# Mutational analysis of a nanobody designed against a trigger factor domain protein

The target was a bacterial trigger factor C-terminal domain-containing protein.

Target sequence: MVEEIYKEFKRKKAEILKQPEVKELSPEKEKEILKEALSQHIERIQPITRAQQQTITQAAQQIKDQPKERQIQLLINLAFEKSVIEAIEVARGLDNPYLVDELHDTLIDELYNKLVEEGKLEKL

Starting nanobody (VHH), numbered sequentially along the chain: QVQLAESGGGLVQPGGSLRLSCSASGGFDSLNLMGWYRQAPGKQRELVASINLIPGSLTNYADSVKGRFTISRDNVEKRVYLEMNNLKPEDTAVYYCNAFRGLTEYWGQGTQVTVSS

Predicted complex (target, then binder):
Amino acid sequence: MVEEIYKEFKRKKAEILKQPEVKELSPEKEKEILKEALSQHIERIQPITRAQQQTITQAAQQIKDQPKERQIQLLINLAFEKSVIEAIEVARGLDNPYLVDELHDTLIDELYNKLVEEGKLEKL
Amino acid sequence: QVQLAESGGGLVQPGGSLRLSCSASGGFDSLNLMGWYRQAPGKQRELVASINLIPGSLTNYADSVKGRFTISRDNVEKRVYLEMNNLKPEDTAVYYCNAFRGLTEYWGQGTQVTVSS
């Protein structure tokens, strides 16, 4: 998951840096590019596998009755342990219109923090 | 099998401080989410604080402990800590360490915290 999103991030960053007036990107702009890469990763057309559907069903049952803040923590855990797509599908099924947006924002922050930890991005 | 061990509980006066520690044998590096729950007599177990270990340091606190308690991790010592300051009688409970590896949940045995004069 992280590697696929980082690969797309690098591709998008390279496209912007091809412009002759652009020498470097601010950390804020790099985070925006990461946001776009995450959105593209989520929007790719991929069939949900049977194993993924089983994970979605199991996780939904575990998460549905938890407090909201713990739901986000468990969904973040699921995203990094399994996939972002599985976490998003669980969130969509939890009947909270704000949860998907909140998960998306939290994922961007946690992906950014992970890449900083790995030495691939600079800390803001 | 992950086994969780708590330490640092005890008796303390109101306004005092304690630091709880939780260690994980059998795979700290594989844990994704750790935290602390507490259960007072006759009450349901409630979340106190939790921290995502992977990917980063997303933390969550119960409203009743915000500003007084701090959860942290030490990846070298492979522990999660709960620093409890300005303790009140209502903080009296058995405190349990909790952890996830993927979707599998683990619990410690608990340590007693008593806040009394």

All structures and changes in binding were computed by structure prediction, and none was measured.

## 1. p.Asn32Gly and p.Ser50Arg

The mutant carrying p.Asn32Gly (CDR1) and p.Ser50Arg (CDR2) scored far below the starting design, which remained the running best. Binder Asn32 had rested against target Asn77 and hydrogen-bonded to Glu81, while binder Ser50 had bonded to target Gln73. The mutant could not be placed reliably, but arginine may have been too long for the space serine occupied.

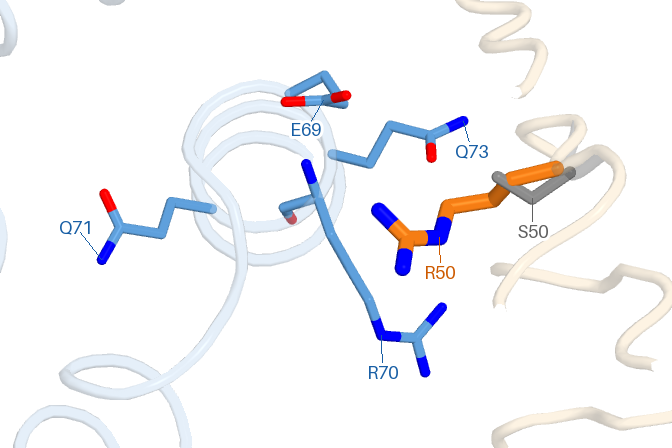
Binder p.Ser50Arg laid onto the earlier pose, with the old side chain in gray, the new one in orange and target Glu69, Arg70, Gln71 and Gln73 in blue. These views use one predicted model apiece and draw its polar contacts as dashes; the text follows the consensus of the predictions, so the two can differ.

## 2. p.Ser50Arg and p.Gly56Arg

Pairing p.Ser50Arg with p.Gly56Arg in CDR2 gave a poorer predicted binder. Binder Gly56 had no persistent contact to lose, and the new pose was uncertain. Suspicion fell on the recurring Arg50, which would bring positive charge near target Arg70, although it was never tested alone.

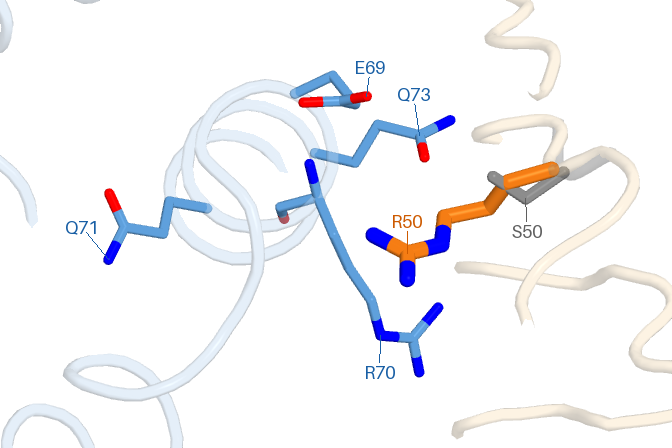
Binder p.Ser50Arg superposed on the earlier pose, near target Arg70 and Gln73.

## 3. p.Ile51Pro and p.Leu58Met

The CDR2 mutations p.Ile51Pro and p.Leu58Met were predicted to be tolerated, but were not retained. Binder position 51 grazed target Gln73 before and after, whereas Met58 lost leucine's contacts with target Gln73 and Thr106. The pose shifted, breaking hydrogen bonds made by binder Asn32 and Ser50. New packing may have compensated: binder Leu53 met target Gln73 and Asn77, and binder Ile54 met target Thr106.

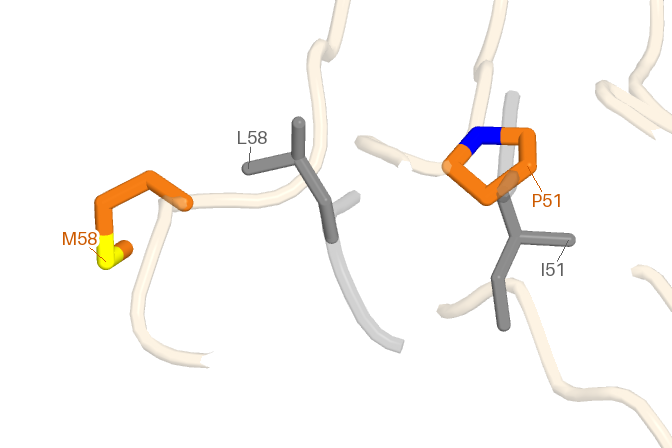
Binder p.Leu58Met and p.Ile51Pro, with the old binder laid onto the new pose.

## 4. p.Asn32Asp and p.Asn52Pro

With p.Asn32Asp (CDR1) and p.Asn52Pro (CDR2), the modelled interaction got weaker. Binder Asn52 had hydrogen-bonded to both the backbone and side chain of target Gln73. Proline has no hydrogen-bond donor and restricts the backbone, making it a plausible cause, but no dependable pose was available to support this.

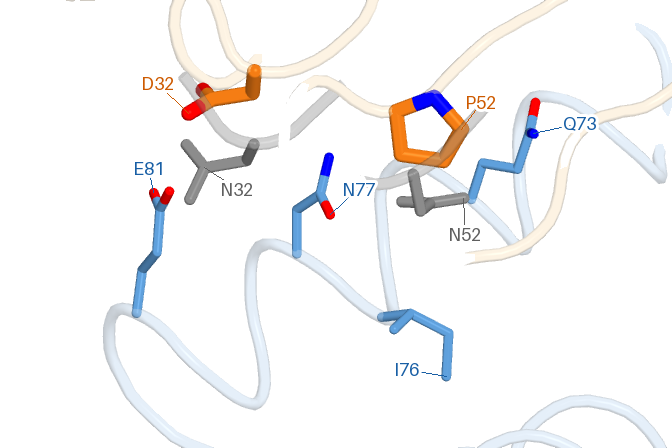
Binder p.Asn32Asp and p.Asn52Pro beside target Gln73, Ile76, Asn77 and Glu81.

## 5. p.Ser50Asn and p.Asn52Leu

Together, p.Ser50Asn and p.Asn52Leu were predicted to destabilize the complex severely. Both original CDR2 residues had hydrogen-bonded to target Gln73, and the mutant's contacts were unresolved. Leucine resembles asparagine in size but lacks its polar amide, while asparagine is bulkier than serine, so lost bonds and crowding may both have contributed.

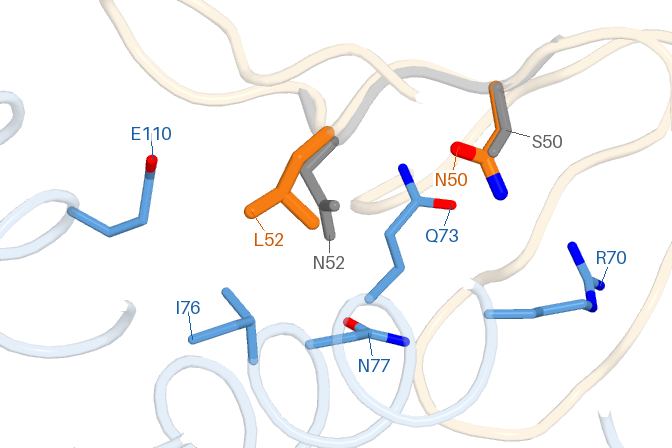
Binder p.Asn52Leu and p.Ser50Asn laid onto the earlier pose, near target Arg70, Gln73 and Asn77.

## 6. p.Leu33Gln and p.Pro55Tyr

A much poorer predicted binder resulted from p.Leu33Gln (CDR1) and p.Pro55Tyr (CDR2). Binder Leu33 had lain against target Gln73 and Leu74, and binder Pro55 against target Ile76, Phe80 and Glu110. No convincing pose emerged. Added polarity at the first site or added bulk at the second could have disturbed this packing.

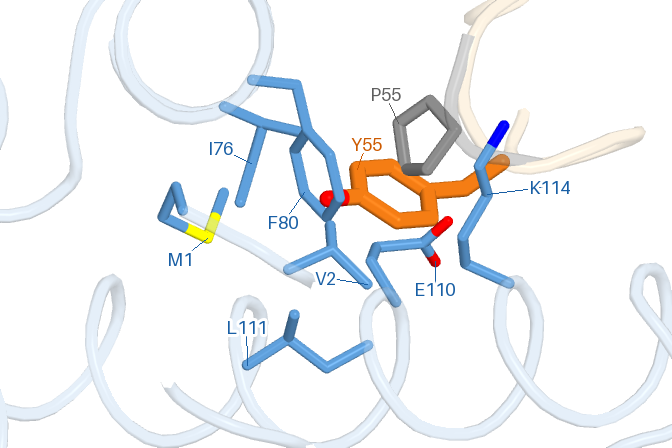
Binder p.Pro55Tyr superposed on the earlier pose, near target Ile76, Phe80, Glu110 and Lys114.

## 7. p.Asn32Asp and p.Gly56Ser

The mutant combining p.Asn32Asp and p.Gly56Ser scored far above the starting design and became the running best. Binder Ser56 supplied a hydroxyl group that glycine lacked and hydrogen-bonded to target Glu110. Binder Asp32 gave up the bond to target Glu81 but formed a backbone hydrogen bond with Asn77.

Elsewhere, binder Met34 gained a backbone bond to target Arg70, binder Asn52 bonded to target Asn77, and binder Leu47 met target Pro67. Binder Tyr37 released target Arg70, and binder Pro55 left target Ile76 and Glu110. The gain may have reflected this wider rearrangement, and neither mutation could be credited alone.

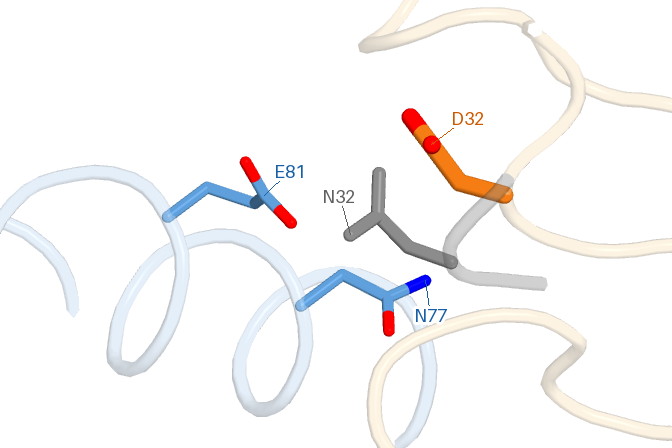
Binder p.Asn32Asp beside target Asn77 and Glu81.

## 8. p.Leu33Gln and p.Met34Tyr

On the new running best, p.Leu33Gln and p.Met34Tyr in CDR1 were predicted to be damaging. Binder Gln33 kept leucine's packing against target Arg70, Gln73 and Leu74, and both it and binder Tyr37 gained hydrogen bonds to Arg70. However, binder position 34 lost its backbone bond to that arginine, Ser50 lost bonds to target Arg70 and Gln73, and binder Asn60 lost one to Gln73. The new bonds apparently did not make up for those displaced.

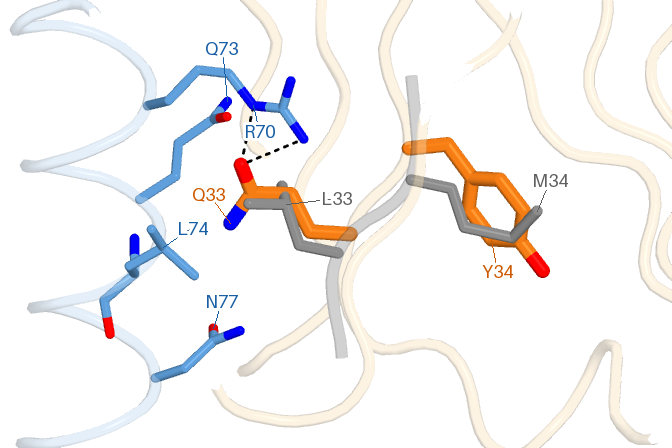
Binder p.Leu33Gln and p.Met34Tyr with target Arg70, Gln73, Leu74 and Asn77.

## 9. p.Pro55Trp and p.Asn98Trp

The modelled interaction became far weaker with p.Pro55Trp (CDR2) and p.Asn98Trp (CDR3). In the running best, Pro55 contacted target Asn77 and Phe80, and binder Asn98 hydrogen-bonded to target Arg70. The mutant's placement was uncertain, possibly because one or both sites lacked room for an indole ring.

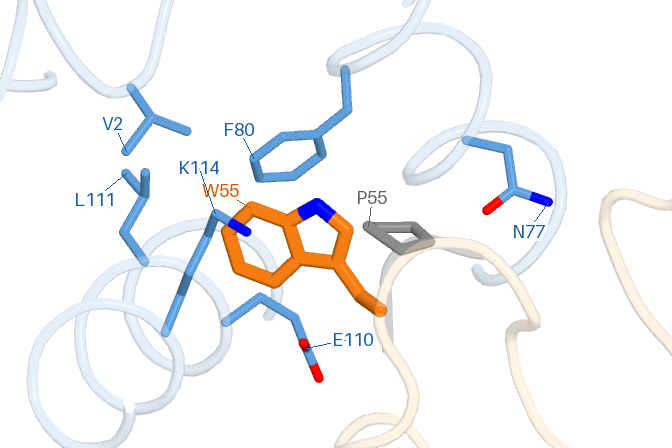
Binder p.Pro55Trp near target Asn77, Phe80, Glu110 and Lys114.

## 10. p.Leu33Ile and p.Gly102Ala

The mutant with p.Leu33Ile (CDR1) and p.Gly102Ala (CDR3) scored far below the running best. Binder Leu33 had fitted against target Arg70, Gln73 and Leu74, whereas binder Gly102 had only brushed Leu74. Without a reliable pose, the cause remained open: isoleucine's branching near the backbone may have spoiled the fit, or CDR3 may have needed glycine's flexibility.

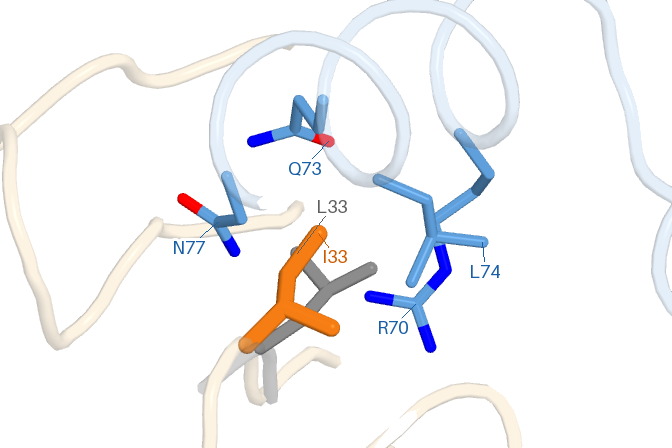
Binder p.Leu33Ile with target Arg70, Gln73, Leu74 and Asn77.

## 11. p.Asn52His and p.Phe100Tyr

The mutations p.Asn52His (CDR2) and p.Phe100Tyr (CDR3) were predicted to be highly damaging. Binder Asn52 had linked target Gln73 and Asn77 through hydrogen bonds, and binder Phe100 had covered target Gln66, Arg70 and Leu74. New contacts could not be assigned. Histidine may have failed to reproduce the amide's geometry, or tyrosine's hydroxyl may have been poorly accommodated.

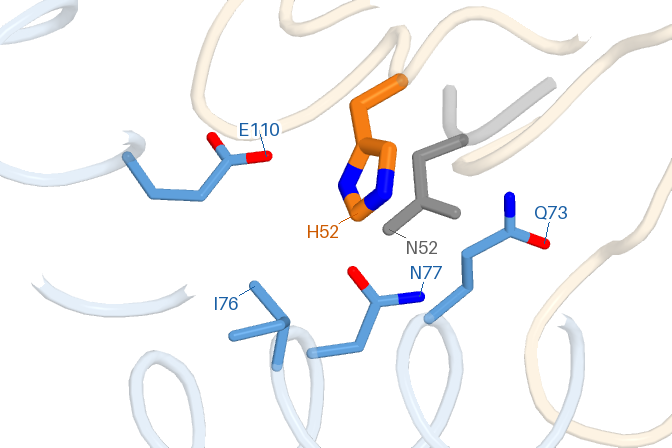
Binder p.Asn52His near target Gln73, Ile76, Asn77 and Glu110.

## 12. p.Asp32Gly and p.Gly35Asn

In CDR1, p.Asp32Gly and p.Gly35Asn were predicted to destabilize the complex. The backbone bond at binder position 32 moved from target Asn77 to Glu81. Binder Asn35 hydrogen-bonded to target Arg70, which glycine had scarcely reached, and so did binder Tyr37. Binder Leu33 and Met34 lost their contacts with that arginine, suggesting that its new partners came at the expense of a better arrangement.

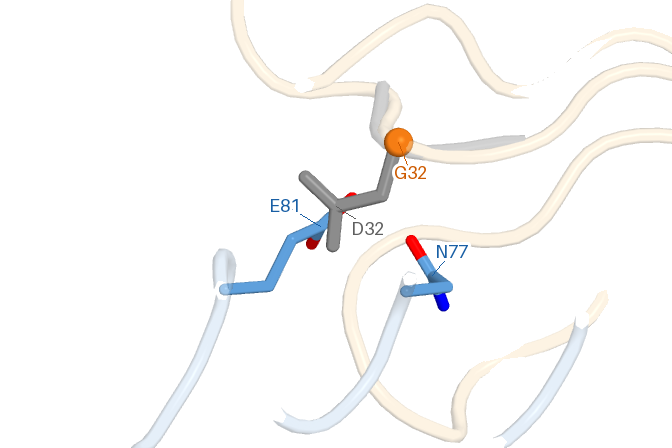
Binder p.Asp32Gly near target Asn77 and Glu81, with the old binder laid onto the new pose.

## 13. p.Leu33Tyr and p.Asn52Thr

Introducing p.Leu33Tyr and p.Asn52Thr produced a far poorer predicted binder. Both original residues had contacted target Gln73, and no trustworthy pose was found after their replacement. Tyrosine may have overfilled the leucine site, while the shorter threonine may have been unable to bridge target Gln73 and Asn77.

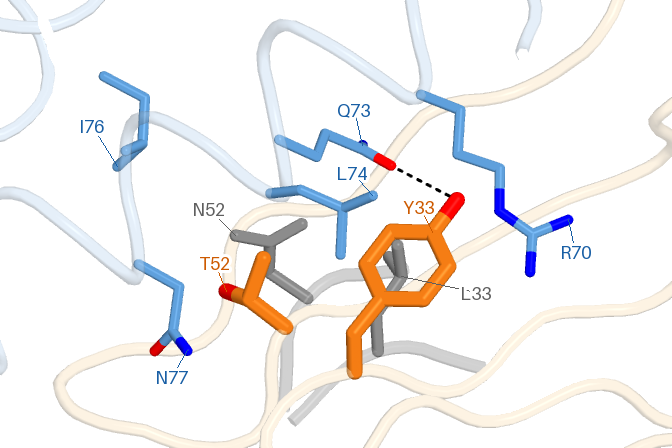
Binder p.Leu33Tyr and p.Asn52Thr with target Arg70, Gln73, Leu74 and Asn77.

## 14. p.Leu31Ile and p.Pro55Gly

The pair p.Leu31Ile (CDR1) and p.Pro55Gly (CDR2) was predicted to be advantageous, and both entered the running best. Binder position 31 had no lasting target contact with either residue. Binder Gly55 lost proline's packing against target Asn77 and Phe80 and only skimmed Lys114. These contacts did not explain the gain, although glycine might have relieved strain in CDR2.

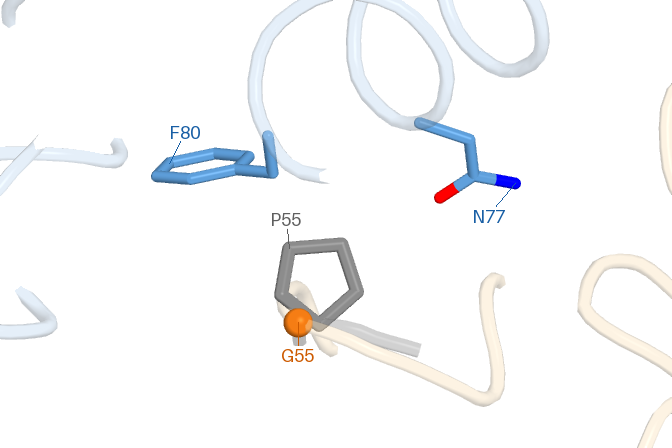
Binder p.Pro55Gly beside target Asn77 and Phe80.

## 15. p.Ile51Tyr and p.Ser56Asp

The mutant bearing p.Ile51Tyr and p.Ser56Asp scored about level with the running best and was not carried forward. Neither new CDR2 residue engaged the target steadily, and binder Asp32 lost its contacts with target Asn77. Binder Ser57 took over the hydrogen bond from Ser56 to target Glu110, and binder Ile54 settled against target Ile76 and Phe80, which may have offset the losses.

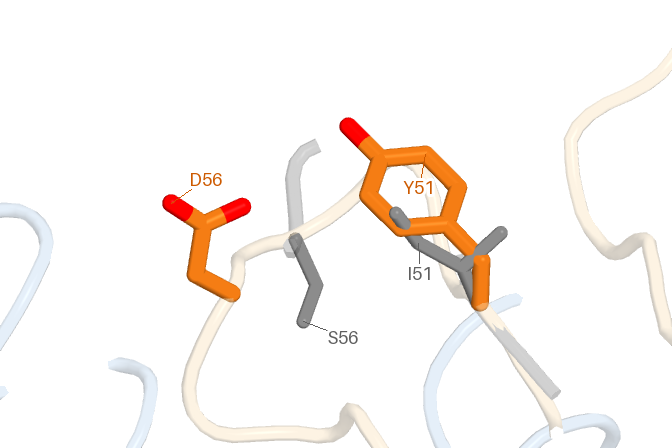
Binder p.Ser56Asp and p.Ile51Tyr, with the old binder superposed on the new pose.

## 16. p.Ser56His and p.Leu58Lys

The CDR2 mutations p.Ser56His and p.Leu58Lys weakened the modelled interaction. Binder His56 bonded to target Glu117 instead of Glu110, while binder Lys58 exchanged leucine's contacts with target Gln73 for a salt bridge to Glu110. Binder Ser50 also lost a bond to target Gln73, and binder Asp32 left target Asn77. The charge pair apparently could not compensate for these losses along the central helix.

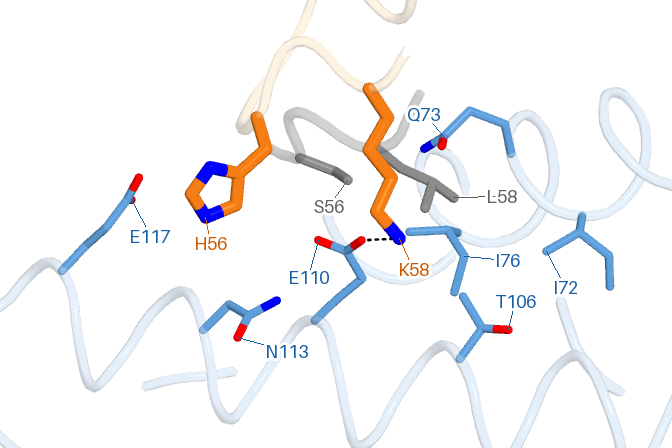
Binder p.Leu58Lys and p.Ser56His near target Gln73, Thr106, Glu110 and Glu117.

## Final design and predicted preferences

Mutant 14 was the best design overall, carrying p.Leu31Ile, p.Asn32Asp, p.Pro55Gly and p.Gly56Ser. It scored far above the start, and its interface was predicted with moderate confidence.

Final sequence: QVQLAESGGGLVQPGGSLRLSCSASGGFDSIDLMGWYRQAPGKQRELVASINLIGSSLTNYADSVKGRFTISRDNVEKRVYLEMNNLKPEDTAVYYCNAFRGLTEYWGQGTQVTVSS

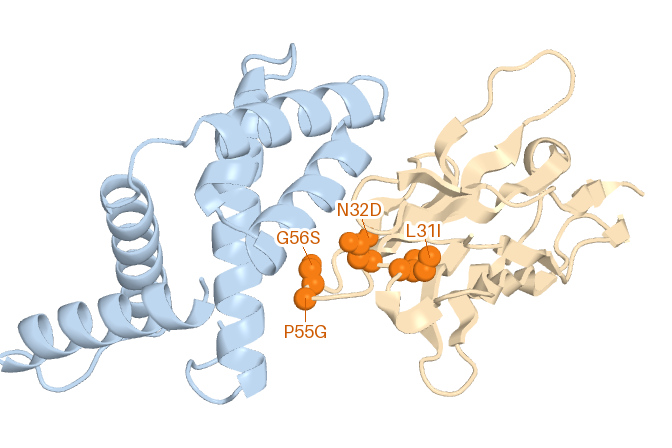
The whole final complex, with the target in pale blue, the binder in pale orange and the side chains that differ from the start as orange spheres.

The predictions favored a binder fitted closely to the target's helical residues Arg70, Gln73, Leu74 and Asn77. Compact polar side chains at binder Ser50, Asn52, Asn60 and Asn98 supplied hydrogen bonds, supported by backbone bonds from positions 32, 34 and 58. Hydrophobic binder residues Leu33, Phe100 and Leu103 gathered around target Leu74, and binder Leu47 lay against target Arg70.

At the edge, the favored combination had glycine at binder position 55 and serine at 56, facing target Glu110, although a mutant with Asp56 was tolerated. Binder position 51 accepted very different residues. Binder Asp32 was retained despite lying near the like charge of target Glu81, so its charge was not clearly an asset.

Because mutations were always paired, preferences at single positions remained inferences. The predictions argued against replacing binder Leu33 or Asn52, enlarging Ser50, placing large aromatics at position 55, or adding polar contacts at the cost of the existing network around target Arg70, Gln73 and Asn77.